# Side-chain replacements in a minibinder against a Pseudonocardia protein

The starting design is a 66-residue minibinder that lays two helices across the strands of its target, a cytoplasmic protein from Pseudonocardia. All structures here are modelled, and all binding outcomes are predictions drawn from them, not measurements.

Target: MSTDTASARASTDPVVTDPGLYSVVFENERVRVLEYRDVPGDRTCEHDHPDMVIIPLATFRRRLTVGGREVEVEQTQHQARWVDAQTHIGENIGDVPTHALFVELK

Starting design: QFEFFLGFRFESPEDFRRFLEELERNPGESPVRRPIRLLARALGIDFEEAIRLFEEIVRALRERRQ

Structure prediction before any mutation:
């Protein structure tokens, strides 16, 4: 259990799976804040997010794949949203770069 | 020479802090208030603590651009 679980979680951290797209910009005892940047056509590895607040810094369109099911979403600049913990793949399907902050709760 | 942040242009960190303090006084009206209120609710902290956290995040983002 612990070996498989530990490996899966280590390999599913977005800053480990997609270090060119996700970066840590701030961290304290309560939160870890990631900055996410990509360009049209970029696609992440499958990765885990804890409970978090997403703060879009642009308006962009994405395809999210969760458990093999796809959903297309548009996020509007500054329309911060709560997101329950989930595992997904994300793809920029729009024509502008994605830019957002992910405020992960510890 | 402060950059656009959350759709607002600010001339200095002091201008930004003053803007956030005015948001505290007028709680119902700004799109910038939404991320701060959501952070406060998510973390169980009051609005002033959420503003300070948000300021730390903004500062960290700006330091990355240097």
């Amino acid at each position: 259990m612990s070996t498989d679980t530990a490996s899966a979680r280590a390999s599913t951290d977005p800053v480990v799976t997609d270090p060119g797209l996700y970066s840590v910009v701030f961290e304290n005892e309560r939160v870890r804040v990631l900055e996410y940047r990509d360009v049209p056509g970029d696609r992440t590895c499958e990765h885990d997010h804890p409970d978090m607040v997403i703060i879009p810094l642009a308006t962009f369109r994405r395809r999210l794949t969760v458990g093999g099911r796809e959903v297309e979403v548009e996020q509007t600049q500054h329309q911060a949203r709560w997101v329950d913990a989930q595992t997904h793949i994300g793809e920029n399907i729009g024509d502008v770069p994605t830019h957002a902050l992910f405020v992960e709760l510890k | 020479q402060f950059e656009f942040f959350l759709g607002f242009r600010f001339e200095s960190p002091e201008d930004f802090r003053r803007f956030l303090e005015e948001l505290e006084r007028n709680p119902g009206e700004s799109p910038v208030r939404r991320p701060i209120r959501l952070l406060a609710r998510a973390l169980g902290i009051d609005f002033e603590e959420a503003i300070r956290l948000f300021e730390e995040i903004v500062r960290a983002l700006r330091e990355r651009r240097q």

Binder helix 2 sets P35, L38, L39, A42 and L43 against a largely nonpolar patch that includes target V53, I55, A80, W82 and V103. Helix 3 covers target V25, F26, V33 and L101, and its R64 forms a salt bridge with target E35. An N-terminal binder loop hydrogen-bonds to target H78.

Each mutant is made from and compared with the incumbent, the best design so far.

## 1. P35A and D46P

What follows from P35A in helix 2 together with D46P in a loop?

Result: Predicted affinity rises, and this mutant becomes the incumbent. P35 rested against target I55 and A80, which A35 only grazes, while position 46 has no lasting target contact either way. Binder F5 now reaches target L57 and L101, and binder L6 reaches target I55. Removing the proline ring may make room for the N-terminal loop, and P46 may stiffen its own loop, but neither replacement is tested alone.

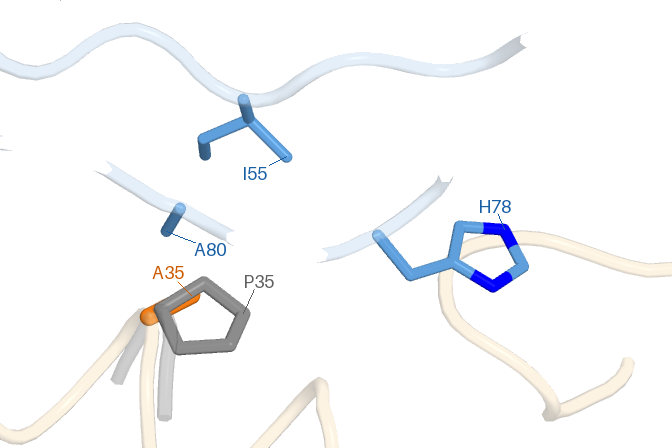
P35A beside target I55, H78 and A80, with the old side chain gray, the new one orange and target residues blue. In every panel, a dashed line is a polar contact in that particular model; the description keeps to bonds found in a majority of the models.

## 2. E21R and R34Q

How does the design fare with E21R in helix 1 and R34Q in helix 2?

Result: The pair is predicted to be neutral, so the incumbent stays. Position 21 engages the target in neither form. Q34 gives up arginine's contact with target Q79 and its hydrogen bond to the target A80 backbone, and binder L6 leaves target I55. These contacts appear dispensable here.

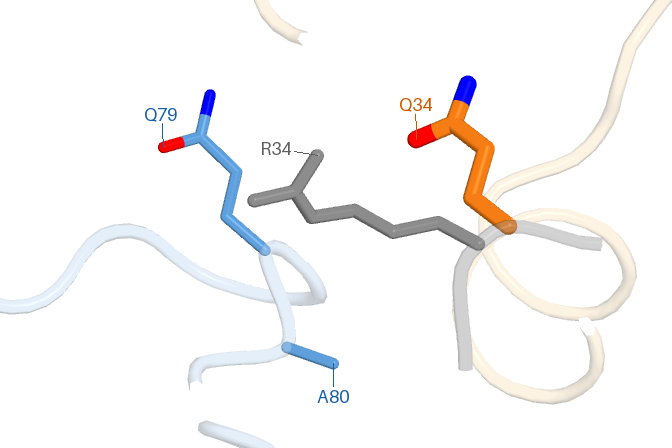
R34Q with target Q79 and A80.

## 3. A60V

What does A60V do in helix 3?

Result: By the model, this mutant is much less likely to bind, and it is dropped. A60 lies against target F26, whereas with valine no reliable arrangement of the complex emerges. The gap probably fits a methyl group but not a branched side chain.

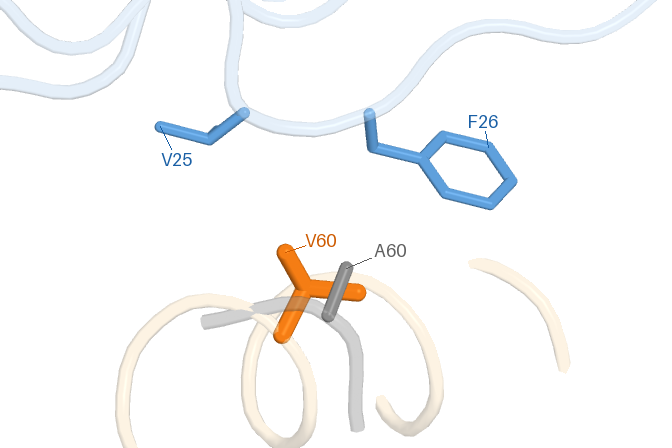
A60V with target V25 and F26.

## 4. F2Y and F5Y

What happens when F2Y and F5Y add two hydroxyls to the N-terminal loop?

Result: Predicted affinity falls sharply, and the incumbent stands. Position 2 stays off the target, while Y5 loses phenylalanine's contacts with target L57 and L101. The binder shifts, parting its L6 from target H78 and its L53 from target V31. A hydroxyl may suit that leucine patch poorly, though F2Y could contribute.

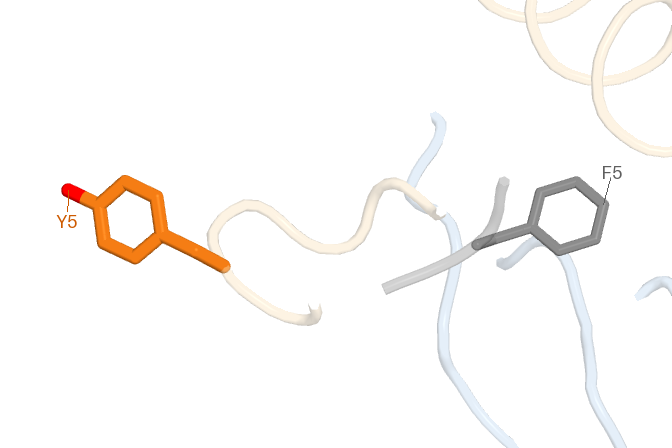
F5Y, with the old binder laid onto the new pose.

## 5. L6E

How does L6E, a charge in the same loop, affect the prediction?

Result: Predicted affinity is about the same, and L6 is kept. Leucine touches target I55 and H78 and makes a backbone hydrogen bond to H78, none of which glutamate retains. The contacts do not explain why this costs so little.

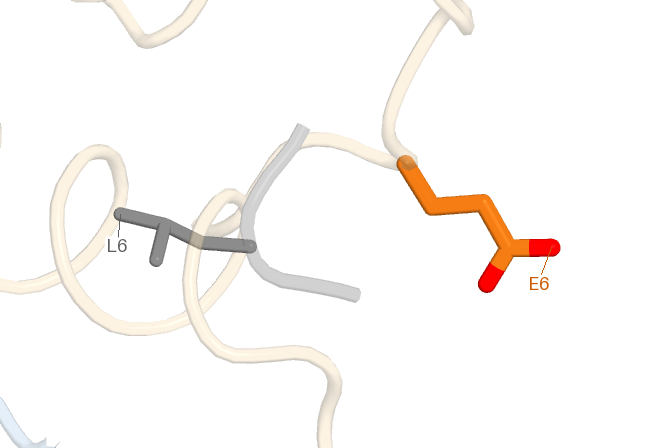
L6E, with the old binder laid onto the new pose.

## 6. V32A

What is the effect of V32A in helix 2?

Result: The replacement is predicted to be beneficial and joins P35A and D46P in the new incumbent. Neither side chain holds a target contact, so the interface offers no direct explanation. Alanine favors helices more than valine does, which may steady helix 2.

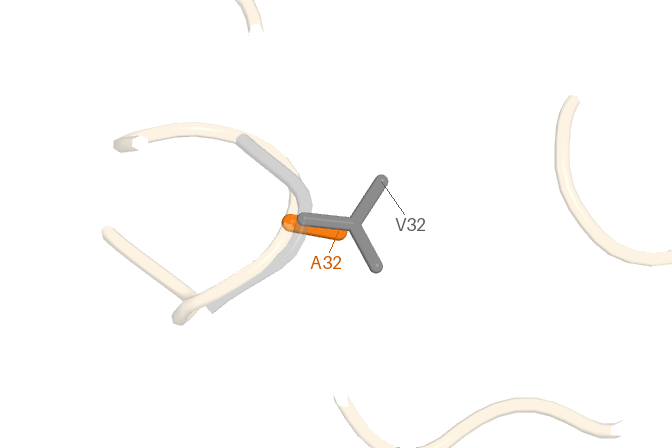
Close-up of V32A.

## 7. R34Q

What does R34Q do by itself?

Result: The model finds this mutant about as likely to bind, and R34 stays. Arginine's hydrogen bond to the target A80 backbone disappears, and glutamine only brushes target Q79 and A80. The bond seems to add little.

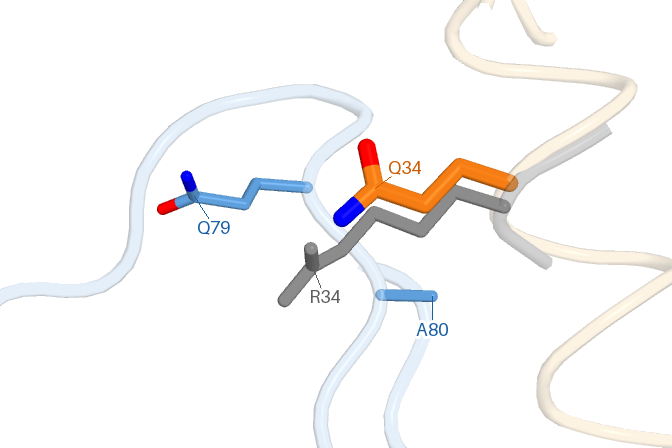
R34Q beside target Q79 and A80.

## 8. L53F

How does helix 3 respond to L53F?

Result: Predicted affinity is much lower, so the incumbent remains. L53 touches target F26 and V31, but F53 keeps only V31. The binder moves, and although its F5 gains target I55, its A60 loses target F26. The rigid ring probably displaces helix 3 from its seat.

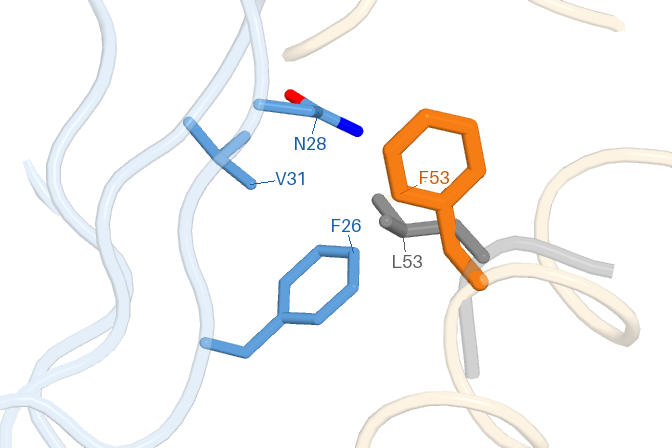
L53F with target F26, N28 and V31.

## 9. A42V

What comes of A42V in helix 2?

Result: Predicted affinity hardly changes, and A42 is retained. Both side chains rest on target W82 and L105. Unlike binder position 60, this site appears to have room for valine.

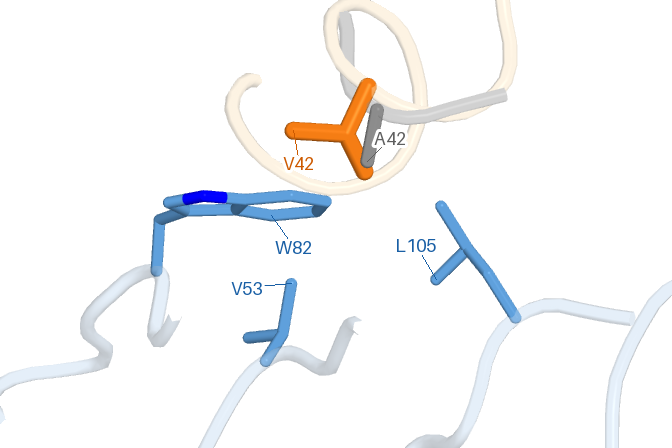
A42V with target V53, W82 and L105.

## 10. E3R and R34Q

What happens when E3R, in the N-terminal loop, accompanies R34Q?

Result: The pair is predicted to be strongly deleterious and is discarded. Position 3 has no stable target contact in either form, and Q34 loses the bond to target A80. The binder shifts, with its F5 leaving target L57 and L101 and its L6 leaving target I55. Since R34Q alone is predicted to be neutral, suspicion falls on E3R, alone or in combination, perhaps because reversing the charge unsettles the loop.

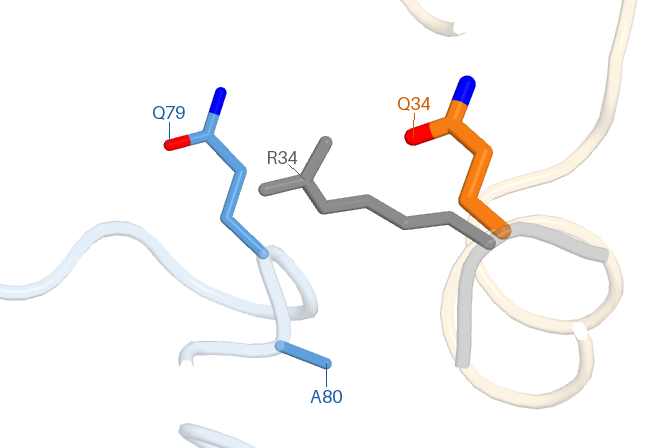
R34Q, from this double mutant, with target Q79 and A80.

## 11. L39F

What does L39F do in the middle of helix 2?

Result: Predicted affinity drops steeply, and the incumbent holds. L39 nestles against target V53 and V103, but with phenylalanine the model cannot place the binder with confidence. The ring is probably too bulky for this spot.

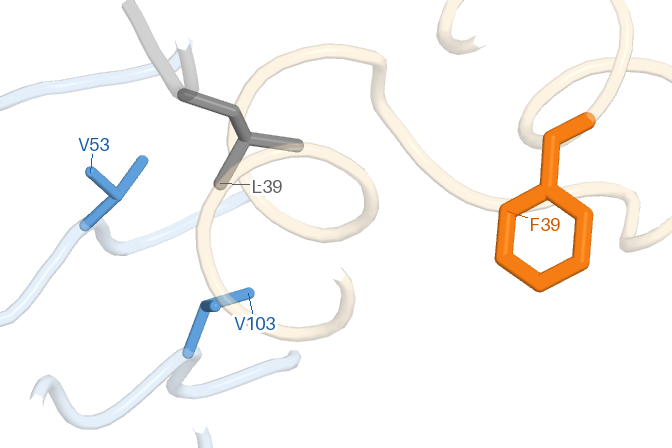
L39F near target V53 and V103, with the mutant laid onto the earlier design's pose.

## 12. L38A

How does L38A, one position earlier, turn out?

Result: The mutant is far less likely to bind, by the model, and is set aside. L38 spans target V53, A80 and R81, while the alanine version has no dependable bound position. Shortening the side chain presumably leaves a gap in the nonpolar packing.

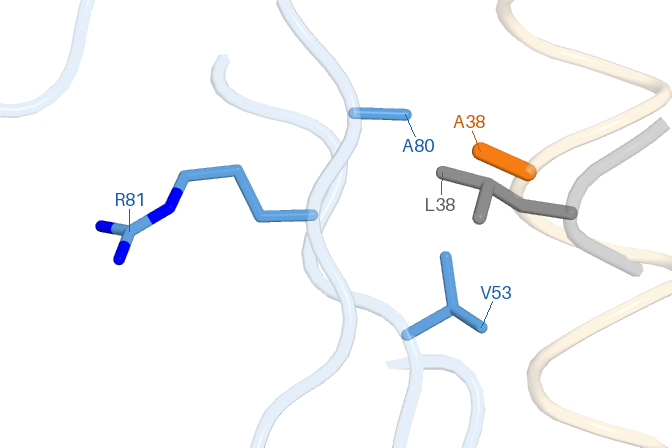
L38A near target V53, A80 and R81, with the mutant laid onto the earlier design's pose.

## 13. L61Q

What follows from putting an amide into helix 3 with L61Q?

Result: Predicted affinity is far lower, so L61 stays. Leucine contacts target V25 and L101, whereas glutamine keeps L101 and trades V25 for a hydrogen bond to target E35. As the binder shifts, its R34 gains target Q79, but its F5 loses target L57 and L101 and its A60 loses target V25. The new bond apparently cannot repay the lost hydrophobic packing.

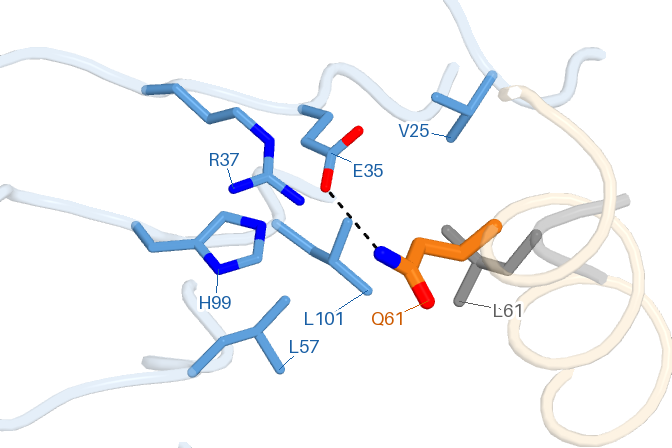
L61Q with target V25, E35, R37, L57, H99 and L101.

## 14. A60I

How does the design fare with A60I?

Result: The replacement is predicted to be highly deleterious and is not kept. A60 sits against target V25 and F26, and isoleucine leaves the binder's placement uncertain. As with valine, crowding is the likely cause.

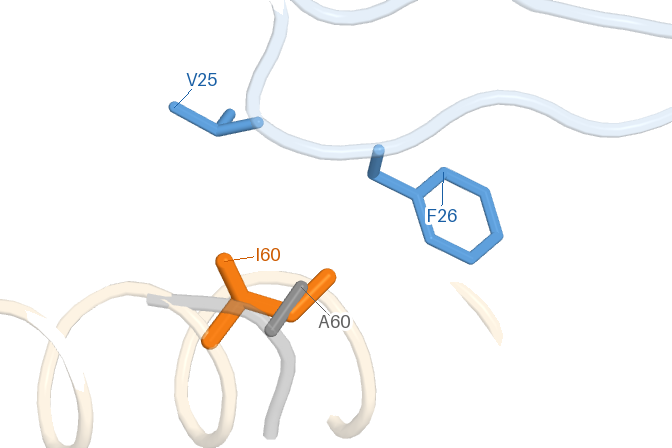
A60I with target V25 and F26.

## 15. F5W

What does F5W do in the N-terminal loop?

Result: Predicted affinity falls a long way, leaving the incumbent in place. W5 loses phenylalanine's contacts with target L57 and L101. Binder L6 loses target I55 and its bond to H78, and binder A60 loses target V25, although binder R34 gains target Q79. This single replacement suggests that the site is selective for phenylalanine's shape.

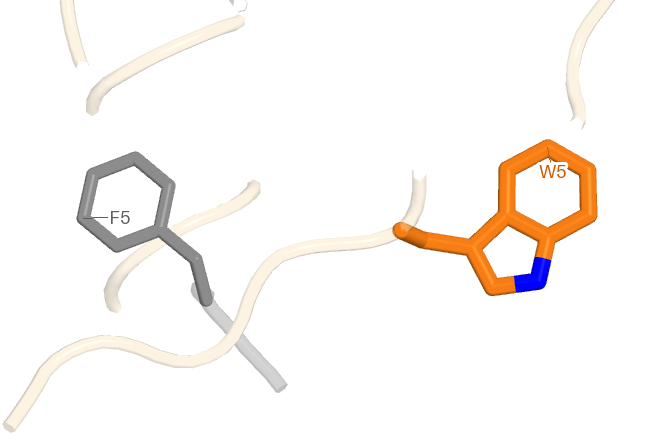
F5W, with the old binder laid onto the new pose.

## 16. F5L and G7F

What comes of combining F5L with G7F?

Result: By the model, binding becomes much less likely, and the mutant is dropped. L5 does not hold target L57 and L101 as F5 does, and F7 lacks even glycine's faint contact with target H78. Binder L6 leaves target I55 and H78, while binder R34 gains target Q79. Leucine may fit poorly, or the loop may need glycine's flexibility, and this mutant cannot separate the two.

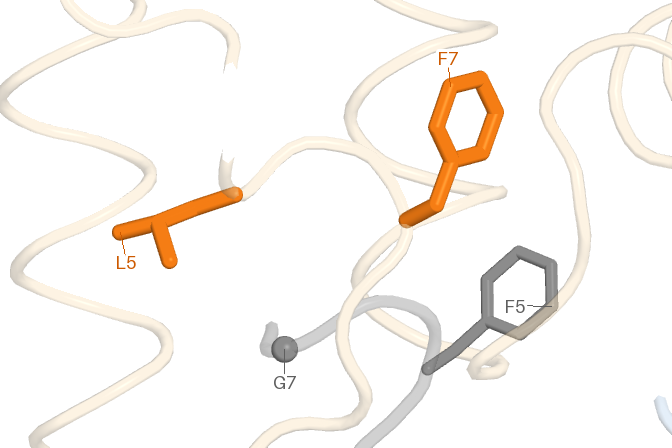
F5L and G7F, with the old binder laid onto the new pose.

## The final design

The best design overall is mutant 6, carrying V32A, P35A and D46P. Its predicted affinity is far higher than the starting design's, and its interface is modelled with confidence.

Final design: QFEFFLGFRFESPEDFRRFLEELERNPGESPARRAIRLLARALGIPFEEAIRLFEEIVRALRERRQ

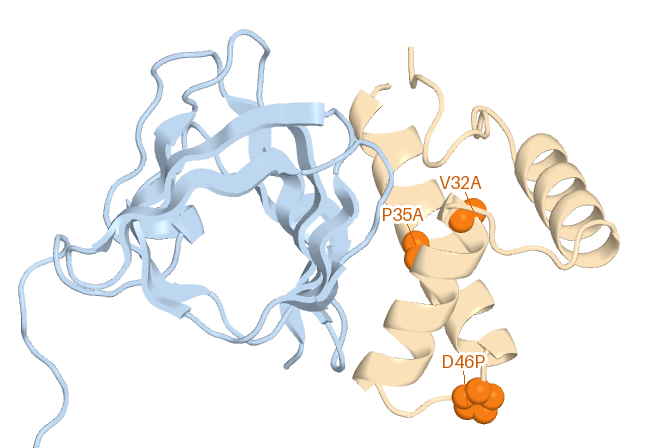
The final complex, with the target pale blue, the binder pale orange and side chains that differ from the start as orange spheres.

## What this target wants

The predictions favor closely fitted nonpolar side chains over the target's strands. On binder helix 2, that means leucine at 38 and 39, around target V53, and alanine or valine at 42, against target W82. On helix 3, it means leucine at 53 and 61 with a small alanine at 60, covering target V25, F26, V31 and L101. In the loop, phenylalanine at 5 is favored against target L57 and L101.

Binder L6 and R34 appear replaceable, while the salt bridges from binder R64 and R65 to target E35 are untested. The predictions favor keeping A32 and the A35 and P46 pair, despite their scant target contact. They argue against aromatic rings at 39 and 53, branched side chains at 60, alanine at 38, glutamine at 61, replacing F5 and, less certainly, arginine at 3.